Student: Which surface of the target, a VOC domain-containing protein from the Terrabacteria group, does this minibinder cover? Here are the sequences.

Target: MTSNHITSLHIRSVPVLDQDEALDFYTSHLGFEVRDDIDLGFMRWLTVGVPGQDTSLLLELVGGPQHDEATAAQVRELVTKGALGGLFLQSSDVHATYAALVDAGVEVTQEPVQQPYGTDFGIRDPFGNHIRIAQPNGASPQEVQEQYDSADA

Starting binder: SSEYIERLLEIARESGSSTAIEAVEEVRENPTPENLRMLTRVAAFFVAAKGVSRELLDLVRELAKEKGLENVYDDVLEKVFGNSPTMRPFLQ

The predicted pose of the binder on its target:
Amino acid sequence: MTSNHITSLHIRSVPVLDQDEALDFYTSHLGFEVRDDIDLGFMRWLTVGVPGQDTSLLLELVGGPQHDEATAAQVRELVTKGALGGLFLQSSDVHATYAALVDAGVEVTQEPVQQPYGTDFGIRDPFGNHIRIAQPNGASPQEVQEQYDSADA
Amino acid sequence: SSEYIERLLEIARESGSSTAIEAVEEVRENPTPENLRMLTRVAAFFVAAKGVSRELLDLVRELAKEKGLENVYDDVLEKVFGNSPTMRPFLQ
């Protein structure tokens, strides 16, 4: 029984500073596929997604139709500083993903670290957006808590 | 001027978007197929992606009917957005 009728997260917007560069990064380096690339005249509707997953990212150019130039300048500054929300992704082989991104020259913010829940690392996209990539190890919440409890002892 | 134009401007102003306001004003001043096409595209985007009321798009359809340009509205919705896997769910 549910009183809400939300069935999925369909699209999440990611602020970008150059849509061609964003498209190349997300498809060539992160393996996303193009869902739509439509020139509406006043803006480019560019969406990508992980193959086999329904959720899409809207690679949305900062300074689009909803923002005046002053607001666009503020958003641009915040993206560059990495001050906006992050993207959390999973990998089936986090060490292979990390090695490929390093070879591609992607900015690394944290090298792979083994955690009770899995191994993760951090990067930034070309515009400054934070991305964390993890390979879960399959541990239950109880197993993760037990590992934290043991480490504190 | 058309009562649809007046209502469209109210909604566009509430959105805070100069792009939406300008698109409505262009059709008010010169109701060409090109200007209606742009207004329809802008309205569809704001409804689908920026949480603007569906009423905006409904009013554009009514304005298009009034100006004898409903085929332009239909073409945009069907040919541009109807084949878009990511926008279509918001516009049907």
């Amino acid at each position: 029984m549910t009183s809400n009728h939300i069935t999925s997260l369909h699209i999440r917007s990611v602020p970008v500073l150059d849509q061609d560069e964003a498209l190349d990064f997300y498809t060539s380096h992160l393996g996303f596929e193009v869902r739509d690339d439509i020139d509406l005249g006043f803006m480019r509707w560019l969406t990508v997604g992980v193959p086999g997953q329904d959720t899409s990212l809207l690679l949305e150019l900062v300074g689009g139709p909803q923002h005046d130039e002053a607001t666009a300048a503020q958003v641009r500054e915040l993206v560059t500083k990495g001050a906006l929300g992050g993207l959390f992704l999973q990998s089936s082989d986090v060490h292979a993903t990390y090695a490929a991104l390093v070879d591609a020259g992607v900015e690394v913010t944290q090298e792979p670290v083994q955690q009770p829940y899995g191994t993760d690392f951090g990067i930034r996209d070309p515009f400054g957006n934070h991305i964390r990539i993890a390979q879960p190890n399959g541990a239950s919440p109880q197993e993760v808590q037990e590992q934290y409890d043991s480490a504190d002892a | 001027s058309s009562e649809y134009i007046e209502r469209l401007l109210e909604i566009a102003r509430e959105s805070g978007s100069s792009t939406a306001i300008e698109a409505v004003e262009e059709v008010r001043e010169n109701p060409t197929p090109e200007n209606l096409r742009m207004l329809t595209r802008v309205a569809a985007f704001f409804v689908a992606a920026k949480g603007v009321s569906r009423e905006l798009l409904d009013l554009v359809r009514e304005l298009a009917k009034e100006k004898g340009l409903e085929n332009v509205y239909d073409d945009v919705l069907e040919k541009v957005f109807g084949n878009s896997p990511t926008m279509r769910p918001f516009l049907q």

Tutor: It covers several strands and their neighbouring loops. Binder helix 3 lies across the target's hydrophobic L40, F42, M43, W45 and P65 and reaches its polar E60 and Q66. The binder's S84–T86 loop meets the strands around target D36, and helix 6 touches target H10 and W45. All structures and binding outcomes here come from computation, not experiment.

Student: What does R41E+F46L do to the starting design?

Tutor: Predicted binding is reduced. Both mutations lie in helix 3. Binder R41 hydrogen-bonds to the backbone of target L40, whereas E41, a poor donor, only rests against target L40 and F42. The smaller L46 loses F46's contacts with target P65 and Q66. Either loss could matter, and the starting design remains the reference.

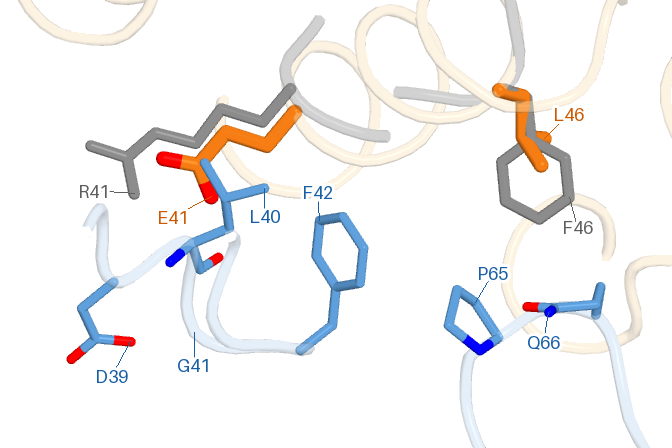
R41E+F46L near target L40, F42, P65 and Q66, with old side chains gray, new ones orange and target residues blue. These views use one predicted model apiece and draw its polar contacts as dashes; the text counts only contacts that most of the models share.

Student: And P85Y+M87I?

Tutor: This variant comes out far behind in the prediction. In the reference, binder P85 sits against target D36, and M87 in helix 6 against target W45. The variant cannot be placed reliably, so it is only an inference that the rigid proline or flexible methionine helps seat this segment.

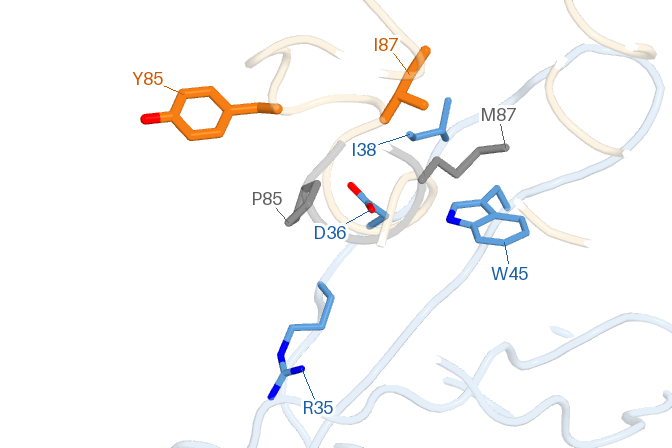
P85Y+M87I laid onto the earlier design's pose, near target D36 and W45.

Student: How about T19F+S84F?

Tutor: The predicted effect is strongly negative. Binder T19, in helix 2, normally touches target F42 and P65, while S84 hydrogen-bonds to target D36. Phenylalanine cannot make that bond and may crowd either site, but the variant's binding position is too uncertain to tell.

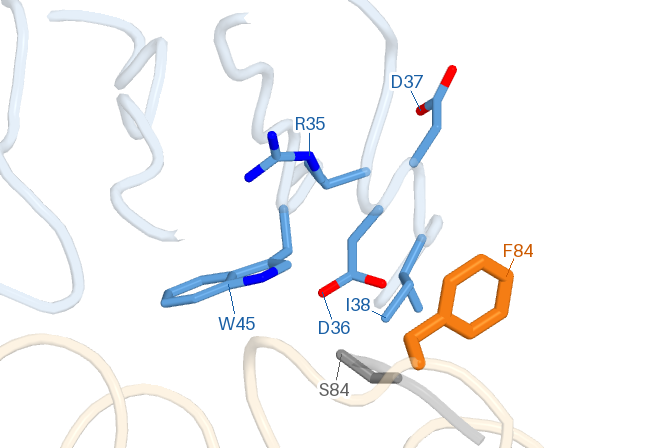
S84F beside target D36, I38 and W45.

Student: What happens with S17N+S84V?

Tutor: Predicted binding is greatly reduced. Binder loop residue S17 bonds to the backbone of target P65, but N17 just grazes target Q66. V84 trades serine's hydrogen bond for packing against target D36 and I38, and binder T86 loses its bond to target T47. A disturbed polar network is a plausible cause.

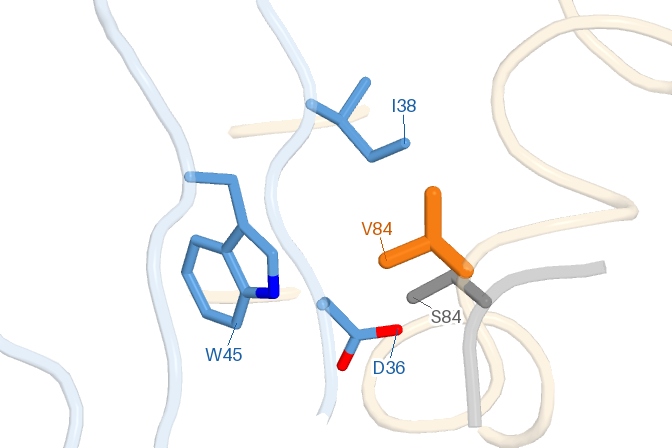
S84V with target D36, I38 and W45.

Student: What about R41N+A49Y?

Tutor: It comes out ahead in the prediction and becomes the reference. Binder N41 keeps arginine's hydrogen bond to the backbone of target L40. Further along helix 3, A49 touches only target W45, while Y49 also reaches target L58 and hydrogen-bonds to E60. That reach may outweigh several lost contacts with target P65, though neither mutation is tested alone.

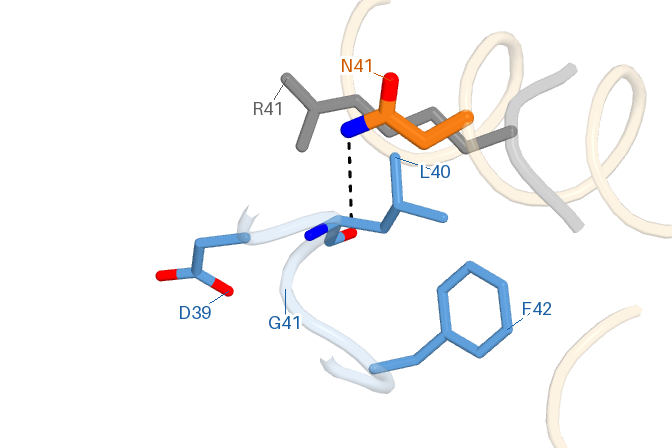
R41N beside target L40, G41 and F42.

Student: On that background, how does P85H+M87W fare?

Tutor: It falls far behind in the prediction. Binder H85 touches target R35 and makes a backbone hydrogen bond to D36, replacing proline's packing. W87 meets target W45, as methionine does. Between them, however, T86 loses its bond to target T47, suggesting that bulkier neighbours shift it.

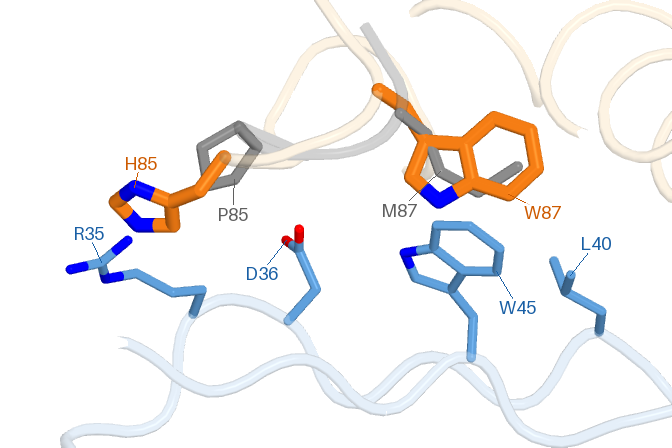
P85H+M87W near target R35, D36 and W45.

Student: And M38V+Y49H?

Tutor: Predicted binding is sharply reduced. Binder M38, in helix 3, lies against target G41 and F42, but the shorter valine finds no lasting contact. H49 retains target W45 and the bond to E60 while losing L58. Both changes remove hydrophobic packing, which probably contributes.

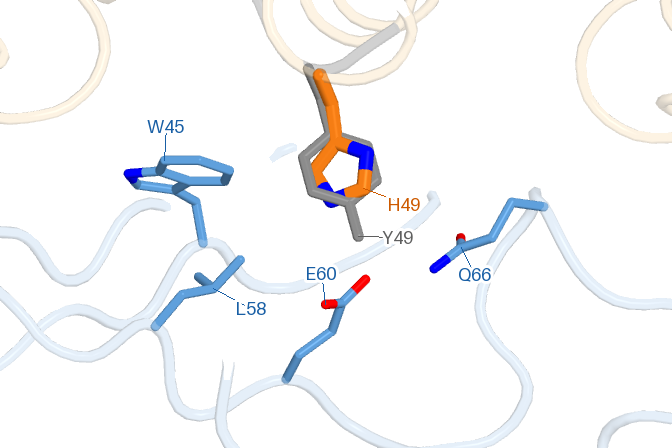
Y49H among target W45, L58 and E60.

Student: What does T86I+M87W do?

Tutor: It has a large negative predicted effect. Binder T86 hydrogen-bonds to target D36, W45 and T47, with backbone bonds to H10 and D36 as well. Isoleucine has no hydroxyl and keeps none of these, simply leaning on target I11 and T47. Losing that network is a likely cause, although W87, still against target W45, may share responsibility.

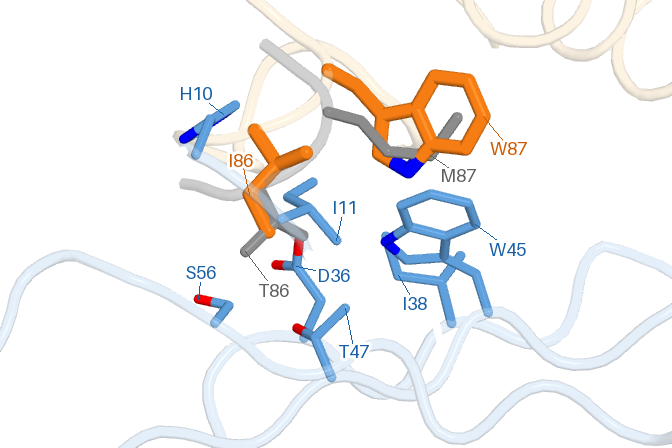
T86I+M87W with target H10, I11, D36, W45 and T47.

Student: How does K50M+F90L compare?

Tutor: Predicted binding is improved, so both mutations join R41N+A49Y in the reference. In helix 3, binder K50 only brushes target Q66, while the uncharged M50 settles against it. In helix 6, L90 keeps F90's contact with target H10 and adds W45. Binder T19 and F46 also regain target P65, and Y49 shifts its packing from target W45 to E60. The pair may let the whole face fit more closely.

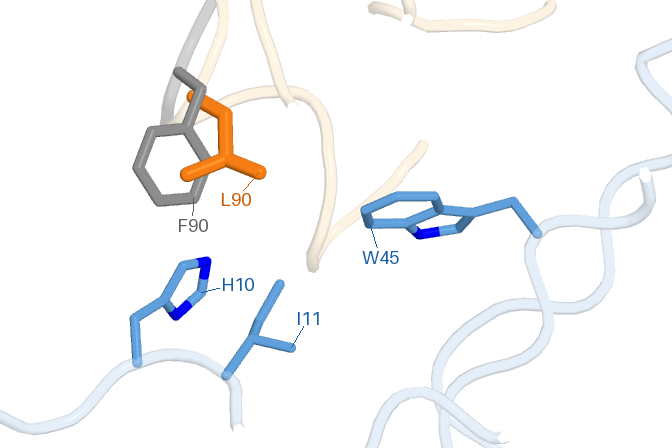
F90L near target H10, I11 and W45.

Student: What about F45Y+G82D?

Tutor: The predicted effect is negative. In helix 3, binder Y45 keeps phenylalanine's contacts with target F42, M43, W45 and P65 and adds a hydrogen bond to Q66. Position 82, in helix 5, has no stable target contact either way. However, binder F81 loses target L40, and T86 its bond to target T47, so the cost may be indirect.

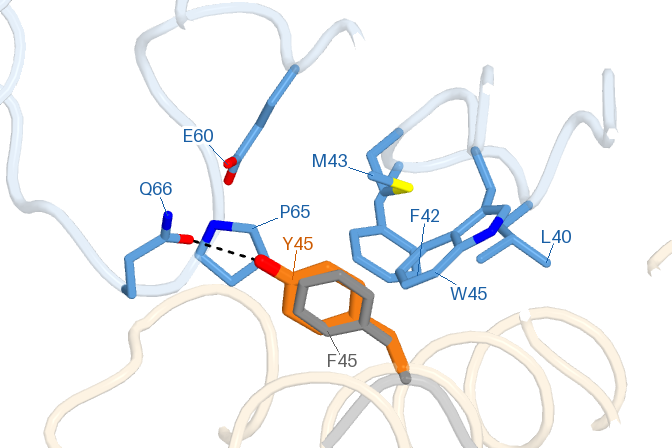
F45Y among target F42, M43, W45, P65 and Q66.

Student: And I5A+K67A?

Tutor: Predicted binding is essentially unchanged, and the reference stays. These binder positions, in helices 1 and 4, make no lasting contact with the target before or after, which probably explains why trimming them matters little.

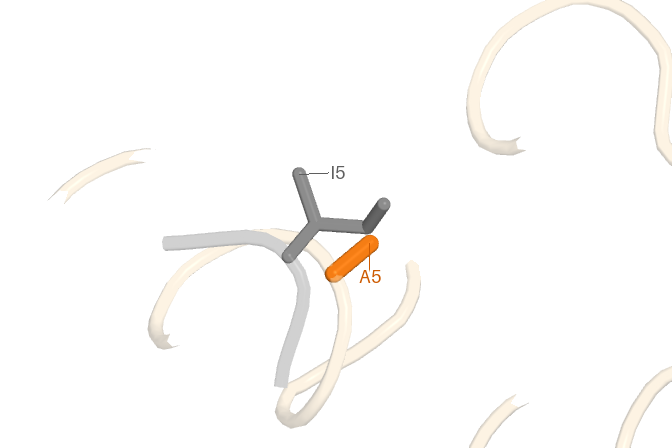
I5A, with no target residue close enough to draw.

Student: What comes of M87Q+P89I?

Tutor: The prediction puts it far behind. In the reference's helix 6, M87 rests on target W45 and P89 skims target H10. No dependable arrangement emerges for the variant. Polar glutamine may suit the aromatic surface poorly, or replacing proline may reshape the helix, but there are no contacts to check this against.

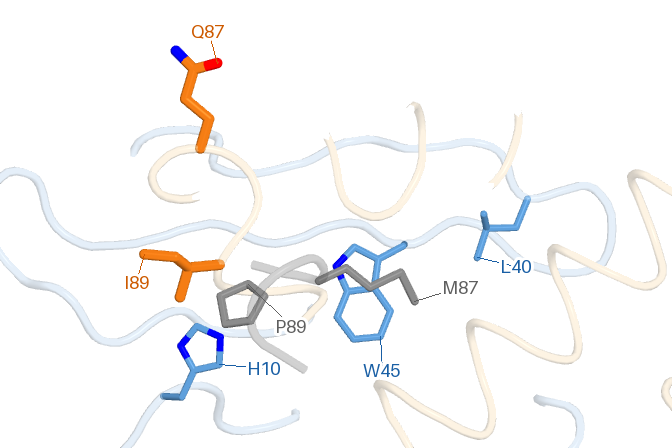
M87Q+P89I laid onto the earlier design's pose, near target H10, L40 and W45.

Student: How about Y49R+P89A?

Tutor: Predicted binding is reduced. Binder Y49 now lies against target L58, E60 and Q66, hydrogen-bonding to the latter two. R49 instead touches target W45 and forms a salt bridge with E60, while A89, like proline, hardly reaches target H10. Charge pairing seems not to replace the ring's fit, though A89 could also contribute.

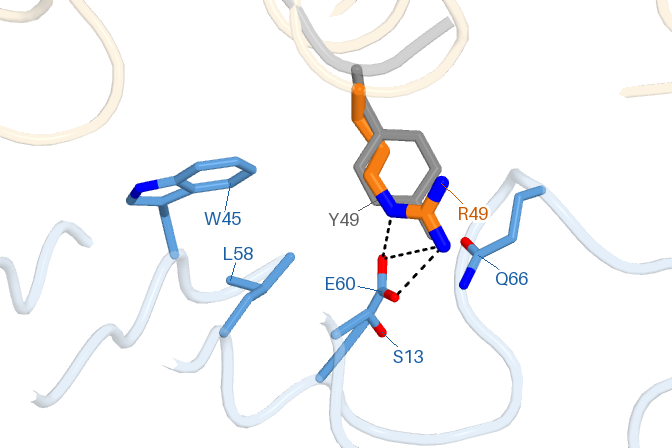
Y49R with target W45, L58, E60 and Q66.

Student: What happens with M38W+F45M?

Tutor: This variant comes out behind in the prediction. Despite its size, binder W38 only grazes target F42, giving up methionine's packing there and on G41. Binder M45 keeps target F42, M43 and W45 but misses P65. Side-chain shape appears to matter here, beyond being hydrophobic.

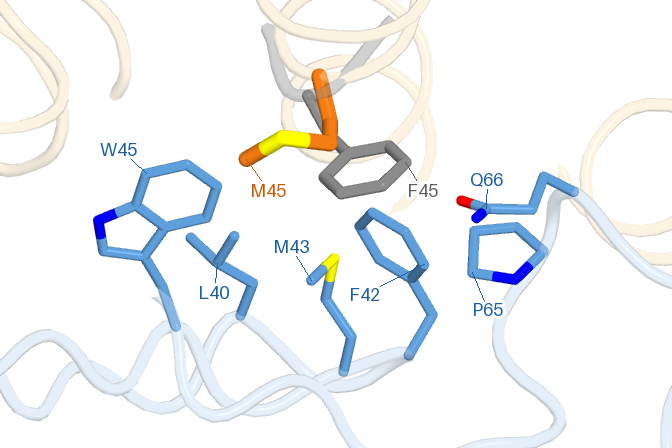
F45M near target F42, M43, W45 and P65.

Student: And F45Y+S53P?

Tutor: It comes out about level in the prediction and is not carried forward. Binder Y45 again gains a bond to target Q66, this time losing target W45. Binder loop position 53 has no steady contact as serine or proline. Tyrosine thus looks tolerable, hinting that G82D is the costly part of F45Y+G82D.

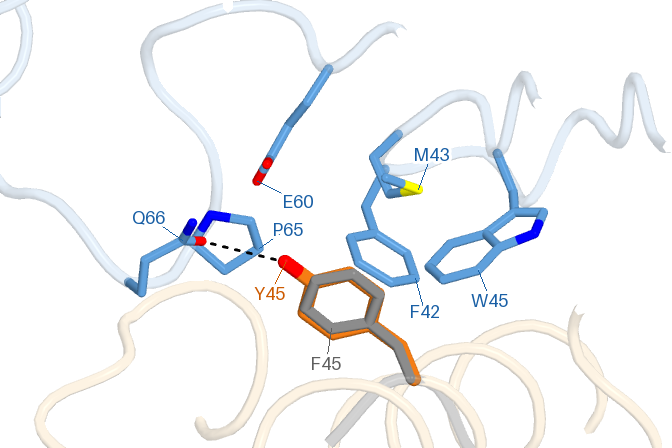
F45Y beside target F42, W45, P65 and Q66.

Student: What does F46M+Y49P do?

Tutor: Its predicted effect is negative. Binder M46 loses phenylalanine's contact with target P65. P49 touches only target W45, giving up tyrosine's hydrogen bonds and its packing around target L58, E60 and Q66. Proline may also strain helix 3.

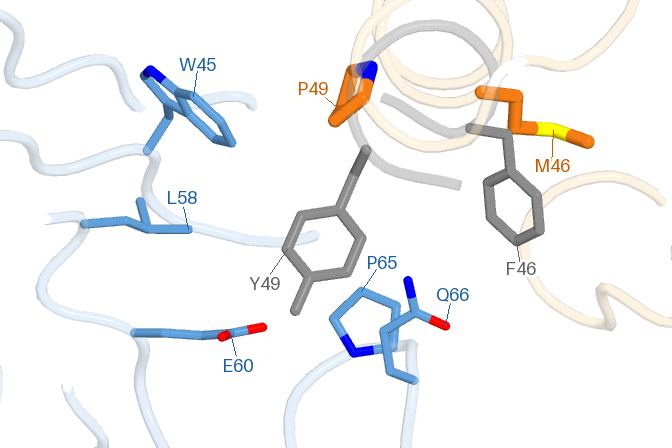
F46M+Y49P near target W45, L58, E60 and P65.

Student: How does F46L+P89L fare?

Tutor: Predicted binding is greatly reduced. Binder L89 engages target H10 more fully than proline does, but L46 and T19 lose target P65, and Y49 loses packing against target L58 and Q66. A looser helix 3, an altered helix 6, or both could be responsible.

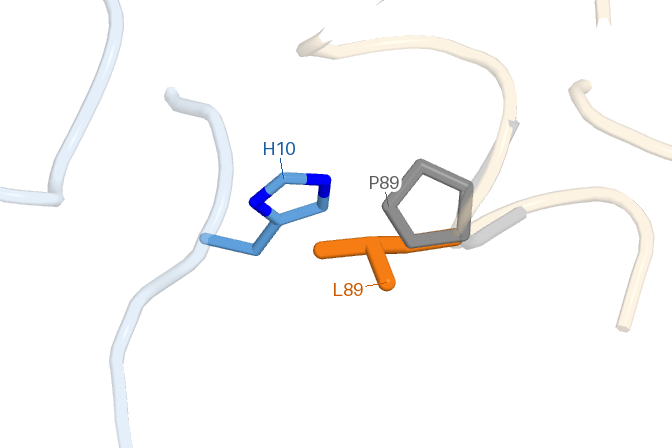
P89L beside target H10.

Student: Which design is best overall?

Tutor: The one carrying R41N+A49Y+K50M+F90L. Its predicted binding is greatly improved over the start, and its interface is modelled with confidence.

Final binder: SSEYIERLLEIARESGSSTAIEAVEEVRENPTPENLRMLTNVAAFFVAYMGVSRELLDLVRELAKEKGLENVYDDVLEKVFGNSPTMRPLLQ

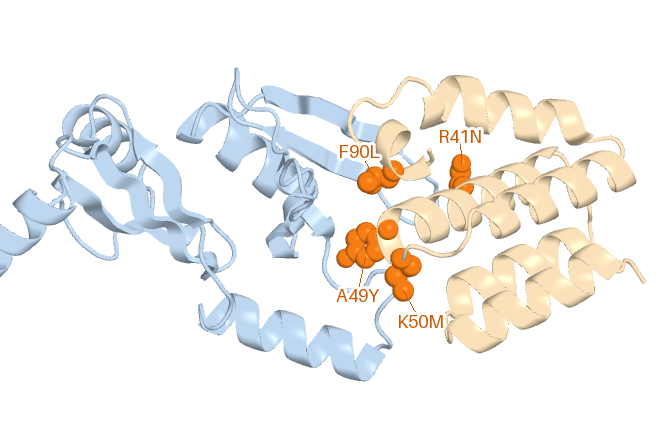
The final complex, with the target pale blue, the binder pale orange and side chains that differ from the start as orange spheres.

Student: So what does this target want from a binder?

Tutor: Because the mutations come in pairs, single-position preferences are inferences. The predictions favor a hydrophobic helix 3, with flexible M38 and compact V42 on target F42, an aromatic ring at binder position 45, and F46 on target P65. Binder T19 and F81 extend that packing. They also favor a hydrogen-bond donor at binder position 41 for the backbone of target L40, tyrosine at 49 to span target L58, E60 and Q66, and methionine at 50 together with leucine at 90.

Around target D36, W45 and T47, they favor the small hydroxyl side chains of binder S84 and T86, alongside P85 and M87. Every variant that alters this stretch falls far behind in the prediction. The predictions therefore argue against adding bulk or removing hydroxyls there, and against replacing binder M38, F46 or Y49 with side chains that give up their packing, even in exchange for a salt bridge.